Interviewer: A lone phenylalanine sits among tyrosines at this site on the addiction module toxin RelE, from Campylobacterota.

The target is: MAKIEYIPNFAKKIKKLNKKNKNLLNDIKELVKVLEKEPTTGIFLGNDIYKIRIANSSKHIGKRGGFRVITYYVDENEIIYLIEMYEKNSIENISIKKLTEIIEKEIINN

The starting antibody Fv is: VH: QVQLQHSGGGLEQPGGSLRISCAASGFFFAIQSMSWVRQAPGKGLQWVSTIGARTGAAHYADSVRGRFTVSRDTSKNMVYLQMNSLRVEDTALYYCVKISHNESFWGQGTLVTVSS VL: DIQMTQSPATLSVSPGETVTLSCRASQSVSSRLAWYRHKAGQAPMILVSGASIRASGAPARFSGSGYGTEFTLTITSLQSEDFAVYYCLQYYTSTWTFGQGTKVEVK

Predicted complex (target, then binder):
Amino acid sequence: MAKIEYIPNFAKKIKKLNKKNKNLLNDIKELVKVLEKEPTTGIFLGNDIYKIRIANSSKHIGKRGGFRVITYYVDENEIIYLIEMYEKNSIENISIKKLTEIIEKEIINN
Amino acid sequence: QVQLQHSGGGLEQPGGSLRISCAASGFFFAIQSMSWVRQAPGKGLQWVSTIGARTGAAHYADSVRGRFTVSRDTSKNMVYLQMNSLRVEDTALYYCVKISHNESFWGQGTLVTVSS
Amino acid sequence: DIQMTQSPATLSVSPGETVTLSCRASQSVSSRLAWYRHKAGQAPMILVSGASIRASGAPARFSGSGYGTEFTLTITSLQSEDFAVYYCLQYYTSTWTFGQGTKVEVK
Repeated sequence: MAKIEYIPNFAKKIKKLNKKNKNLLNDIKELVKVLEKEPTTGIFLGNDIYKIRIANSSKHIGKRGGFRVITYYVDENEIIYLIEMYEKNSIENISIKKLTEIIEKEIINN
Repeated sequence: QVQLQHSGGGLEQPGGSLRISCAASGFFFAIQSMSWVRQAPGKGLQWVSTIGARTGAAHYADSVRGRFTVSRDTSKNMVYLQMNSLRVEDTALYYCVKISHNESFWGQGTLVTVSS
Repeated sequence: DIQMTQSPATLSVSPGETVTLSCRASQSVSSRLAWYRHKAGQAPMILVSGASIRASGAPARFSGSGYGTEFTLTITSLQSEDFAVYYCLQYYTSTWTFGQGTKVEVK
């Protein structure tokens, strides 16, 4: 079905978060299963960008208090790009402008 | 903000040719599929063609396959529809469209009239 | 190509009424179904995608449901701007297909 691609920014965030959250990769694995079934999962932010809340199983925190994952999904080739990941309180509101800059740098102009 | 600006259009004879075009801005054109949709007078919406961004794969409705060619120029943010072997039933308002899962953007449309 | 059949062809209703529009596919399109409202003189507006996901900017009175071959659009409390033609679109295959449309007109 849909192909999942991890961009460099996302990979850096996983590596950093994994140091403090030993079960992080299982949380991401569960997210990938959800996205493969329903690629538009989450809150639409505009410009084909979505925000998804997922649980932090390492700390027994539910979706509301866990991680946020930003995806970019355009129907062409059915590729779902994992853009950004953060804990609830580490970034209050990541701007569309900032997300757009990441997408342009790492997907469009790579 | 997304903008789709049409150009071309006009009157042509059956069997003739015409190219219509669409200038796009306000989104990542390089990775966005673009579509053409038309509406004949008194008729409903009809999908005509879609062109993919990365592969350049083109898909066509049966009624236009072999006669119309969709193309794109990413350096100019342009989409084109080359219409050959025109028929009277090709008379319609042609829209350039960006369709995504949660929003769609339609140009103003360009009128193509095919008559003797 | 997948054929999309809408019913009814025309619906005469009063403002404030709740209506349900139907769309049937000749074969399964899974959830790859969108609904559009097209008012004369304006660009078509997407209301629903994925059969049931209300599109950005679509009023809350619109809701979609269905899977496979049978789909519905429900409009609660019709407003003056809702008197228009409604189209379903399947985008499951690479050769997209609109339904023929349902005209919603004032009684």

Designer: Every structure and shift in binding here is a prediction, with nothing measured. Numbering runs sequentially along each chain. Binder residues carry VH or VL; the rest are the target's.

Interviewer: VH R54 grazes N77, Y81 and I107. Suppose VH R54I is present. Is the binder poorer?

Designer: Yes, far poorer by prediction, with no reliable placement. A branched hydrophobe may suit this partly polar edge badly.

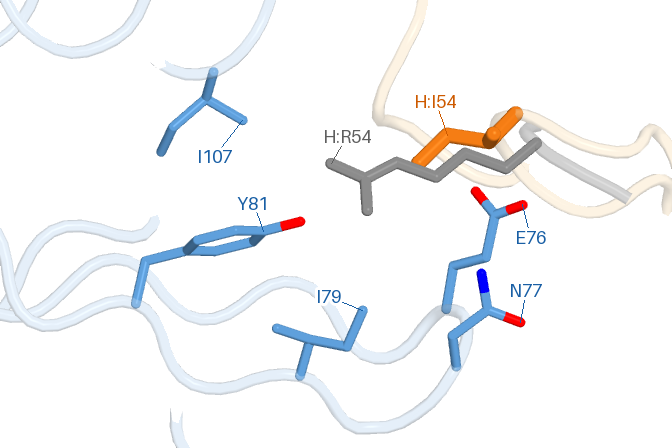
VH R54I near N77, Y81 and I107, with the old side chain gray, the new orange and target residues blue. Throughout, dashed lines are the polar contacts of just the one model drawn; some don't hold up in repeat predictions, and the text doesn't count them.

Interviewer: VL S94 has no lasting target contact. Does the antibody bind better with VL S94R?

Designer: Yes, predicted binding improves, making this the baseline. The arginine hydrogen-bonds to the E76 backbone, probably thanks to its reach. VL R32 gains a bond to Y73, while VH I31 loses Y72 and VH S100 its bond to D48.

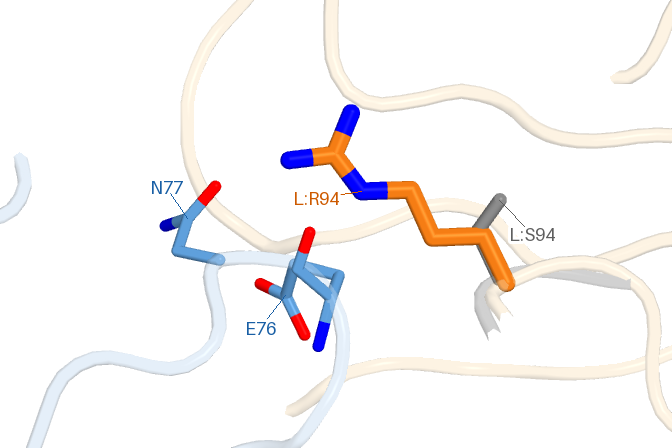
VL S94R beside E76 and N77.

Interviewer: VH N102 rests against F44. Can you help me understand how VH N102W affects recognition?

Designer: Predicted recognition suffers greatly, and no convincing pose emerges. The loop, as it stands, may lack room for tryptophan.

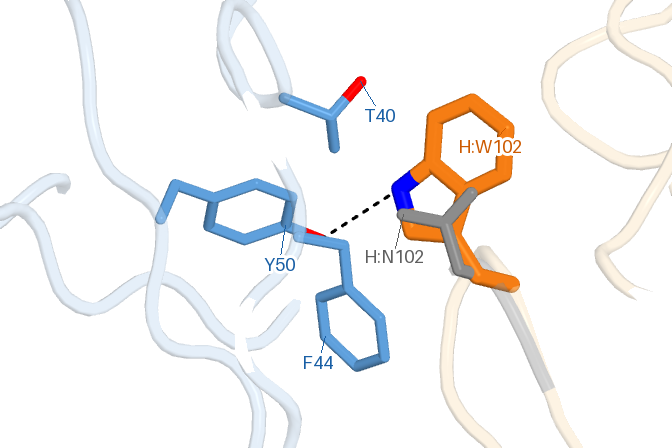
VH N102W with T40, F44 and Y50.

Interviewer: VH A53 touches I108, VH S100 skims F44 and D48, and VH E103 lies against F44. Is complex formation favoured or disfavoured by VH A53G+S100N+E103R?

Designer: Favoured in the model, so this becomes the baseline. The pose shifts: the VH G53 backbone bonds to E76, VH N100 bonds to Y50 and meets Y73, and VH R103 stays against F44. Removing a negative charge near an acidic surface may help, but this design cannot separate the three changes.

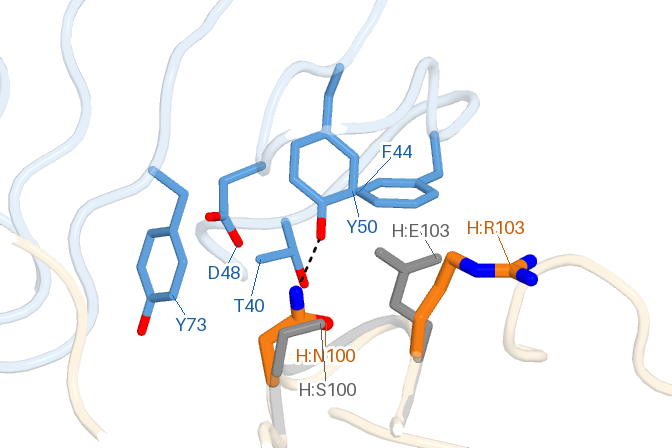
VH S100N+E103R with F44, D48, Y50 and Y73.

Interviewer: Suppose VH G53R replaces that glycine bonded to E76. Is the binder poorer?

Designer: Yes, the prediction is much poorer, without a dependable pose. This turn probably needs a small residue to approach E76.

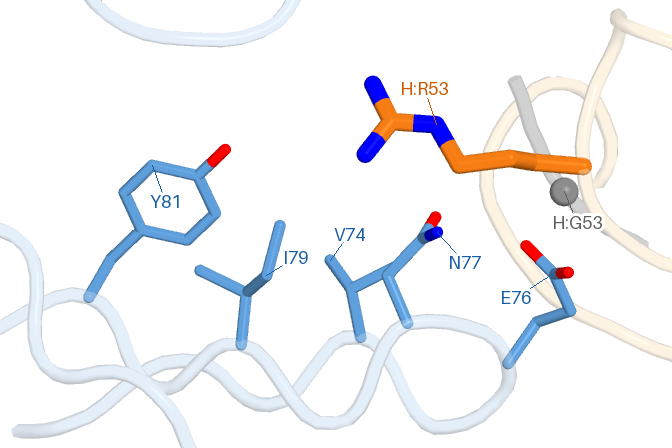
VH G53R near V74, E76 and N77.

Interviewer: VL S31 just brushes K37. Is binding better with VL S31F?

Designer: No, it is predicted to be about the same, so serine stays. The ring leans on K37 and the VL G50 backbone bonds to E38, but these peripheral contacts apparently add little.

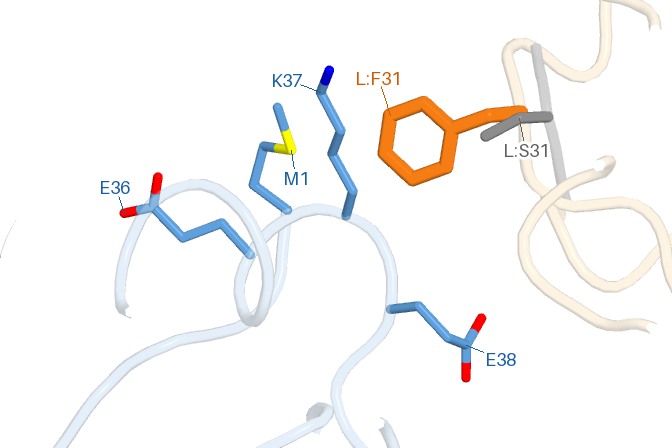
VL S31F beside K37 and E38.

Interviewer: VH F28 nestles among N47, Y72, T100, I103, E104 and I108. VH S33 bonds to D75, and VH R54 to E76 and I107. How does VH F28S+S33A+R54I affect recognition?

Designer: Modelled recognition suffers badly, leaving no trustworthy pose. Losing the ring and hydroxyl plausibly hurts, but VH R54I is already damaging alone, so their shares are unclear.

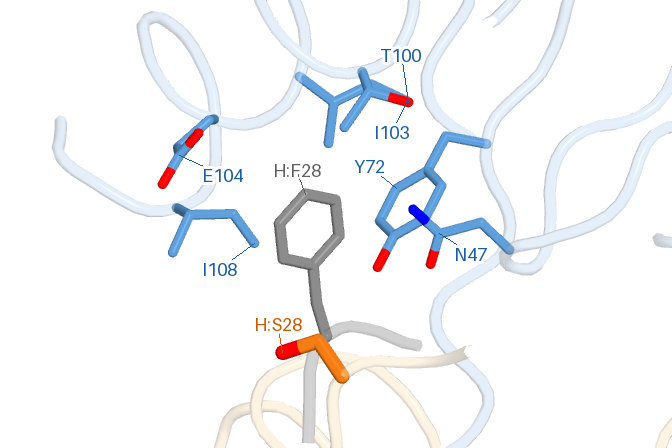
VH F28S with Y72, I103 and I108.

Interviewer: VH R103 lies against F44. Is complex formation favoured or disfavoured by the reversal VH R103E?

Designer: Strongly disfavoured in the prediction, with no settled placement. This isolates the arginine as important to the baseline. Both residues can touch F44, so charge is the likelier explanation.

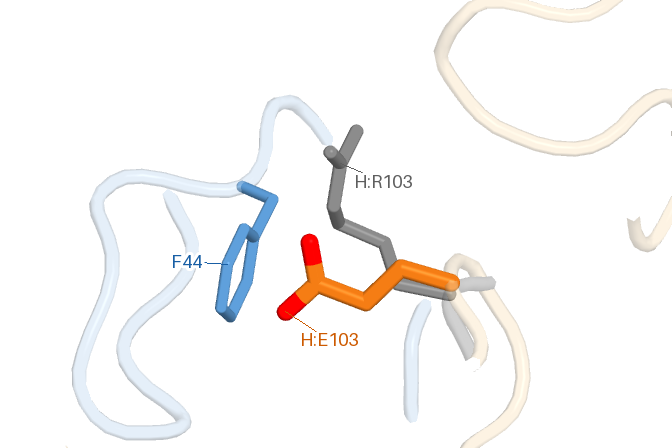
VH R103E beside F44.

Interviewer: VH I99 scarcely reaches D75. Suppose the design carries VH I99G. Is it a poorer binder?

Designer: No, a better one by prediction, and the new baseline. Glycine makes no persistent contact, so contacts don't explain the gain. It may let the loop settle more comfortably.

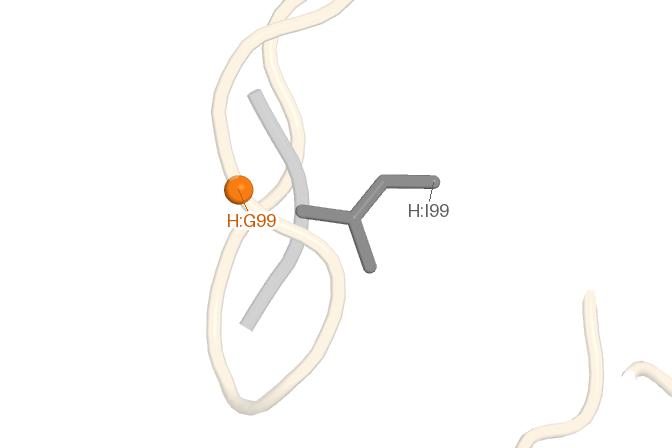
VH I99G, with no target residue close enough to draw.

Interviewer: VH F28 covers the patch around Y72, I103 and I108, VH I31 touches Y72 and I108, and VL S31 has no steady partner. Does VH F28W+I31L with VL S31Y bind better?

Designer: No, computed binding is far worse. Yet tryptophan keeps the patch, adding I49 and bonds to N47 and E104, leucine keeps both partners, and tyrosine reaches K37. The contacts don't explain the loss, and no single change can be blamed.

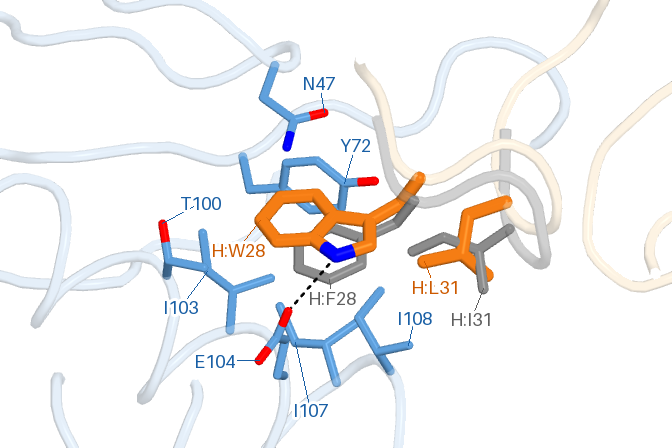
VH F28W+I31L with N47, Y72, E104 and I108.

Interviewer: VH Q32 hydrogen-bonds to D48, Y72 and the backbones of Y73 and D75. I wonder what VH Q32K does to recognition.

Designer: It suffers severely in the model, and placement becomes uncertain. Glutamine both donates and accepts hydrogen bonds, whereas lysine's side chain only donates, which probably breaks the network despite the nearby acids.

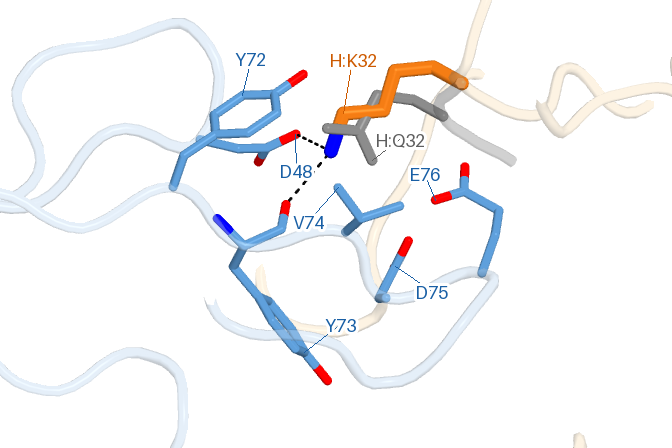
VH Q32K among D48, Y72, Y73 and D75.

Interviewer: VH R54 bonds to E76 through its backbone and to the I107 backbone through its side chain. Does VH R54V favour or disfavour the complex?

Designer: The complex is predicted to be heavily disfavoured, with no credible pose. Valine, like isoleucine, presumably lacks the reach and polar tip needed here.

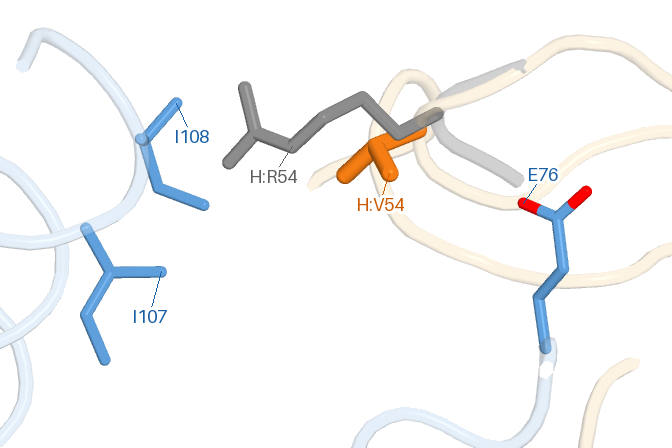
VH R54V near E76, I107 and I108.

Interviewer: VH K98 forms a salt bridge with D48. Suppose VH K98H is present. Is the binder poorer?

Designer: Yes, it is expected to be poorer. Histidine hydrogen-bonds to D48 but is mostly neutral, so the lost charge pair is the likely cost. VH Q32 and VH S33 also lose bonds to D75, although VL R94 gains a salt bridge with E76.

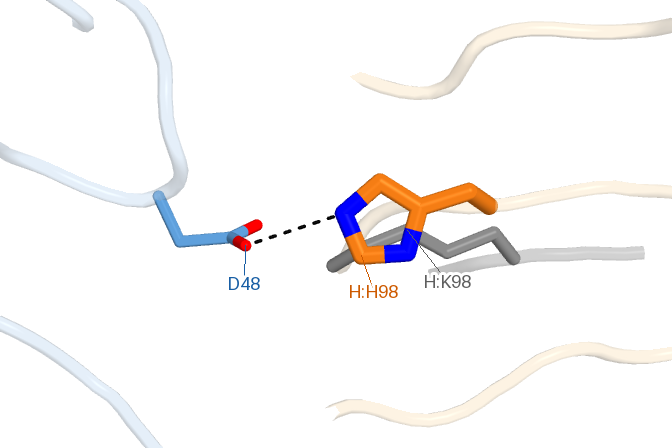
VH K98H beside D48.

Interviewer: VH N102 now sits against T40 and Y50. Does this baseline bind better with VH N102W?

Designer: Yes, better by prediction, and the change is kept. Tryptophan spreads over E38, P39 and T40, while VH N100 gains a bond to Y73 and VH R103 one to Y50. The intervening changes and shifted pose probably give the previously harmful ring a surface to lie on.

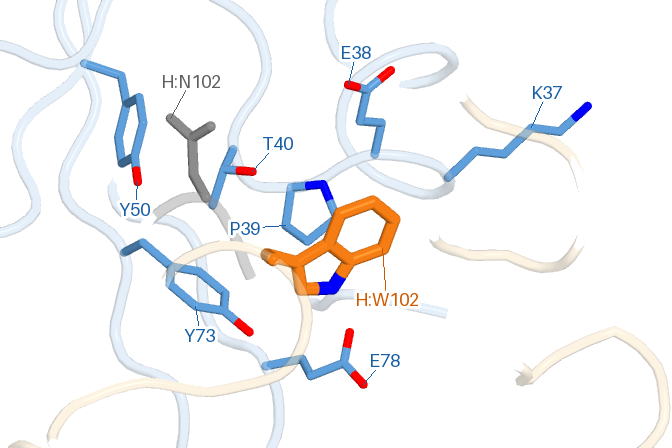
VH N102W with E38, P39, T40 and Y50.

Interviewer: VH K98 still pairs with D48. Is complex formation favoured or disfavoured by VH K98N?

Designer: Sharply disfavoured in the model, with no reliable pose. Short, neutral asparagine probably cannot replace the salt bridge, consistent with the histidine result.

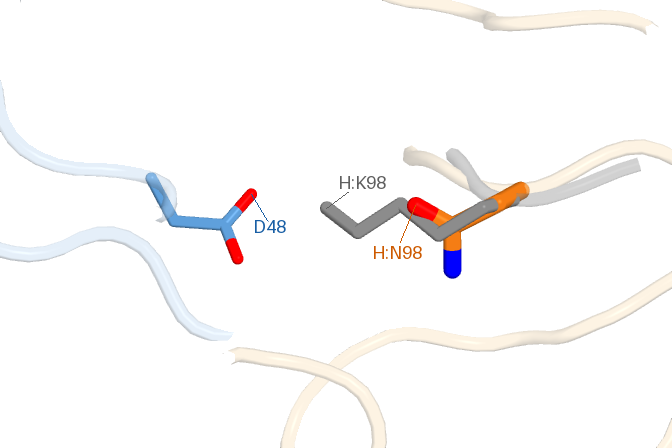
VH K98N beside D48.

Interviewer: Which design comes out best?

Designer: The one carrying VH A53G+I99G+S100N+N102W+E103R and VL S94R. It is predicted to bind far better than the start, with a confidently modelled interface.

Its sequence is: VH: QVQLQHSGGGLEQPGGSLRISCAASGFFFAIQSMSWVRQAPGKGLQWVSTIGGRTGAAHYADSVRGRFTVSRDTSKNMVYLQMNSLRVEDTALYYCVKGNHWRSFWGQGTLVTVSS VL: DIQMTQSPATLSVSPGETVTLSCRASQSVSSRLAWYRHKAGQAPMILVSGASIRASGAPARFSGSGYGTEFTLTITSLQSEDFAVYYCLQYYTRTWTFGQGTKVEVK

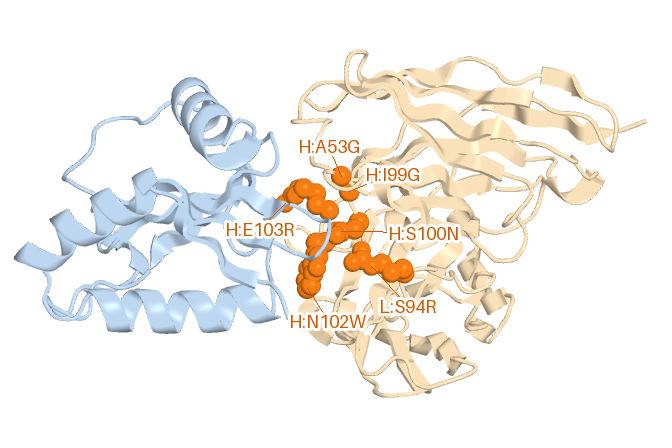
The final complex, with the target pale blue, the binder pale orange and changed side chains as orange spheres.

Interviewer: What does this target want from a binder?

Designer: The predictions favour hydrophobic cover around Y72 and I108, supplied by VH F28 and VH I31, beside precisely placed polar groups. These are lysine at VH 98 for D48, glutamine at VH 32 for its hydrogen-bond network, and arginines at VH 54, VH 103 and VL 94. They also favour glycine at VH 99, a small residue at VH 53 and, once the surrounding changes are in place, tryptophan at VH 102.

They argue against branched hydrophobes at VH 54, an acid at VH 103 and losing the charge at VH 98. Positive charge needs the right position, since it is predicted to hurt at VH 32 and VH 53 even beside acidic loops.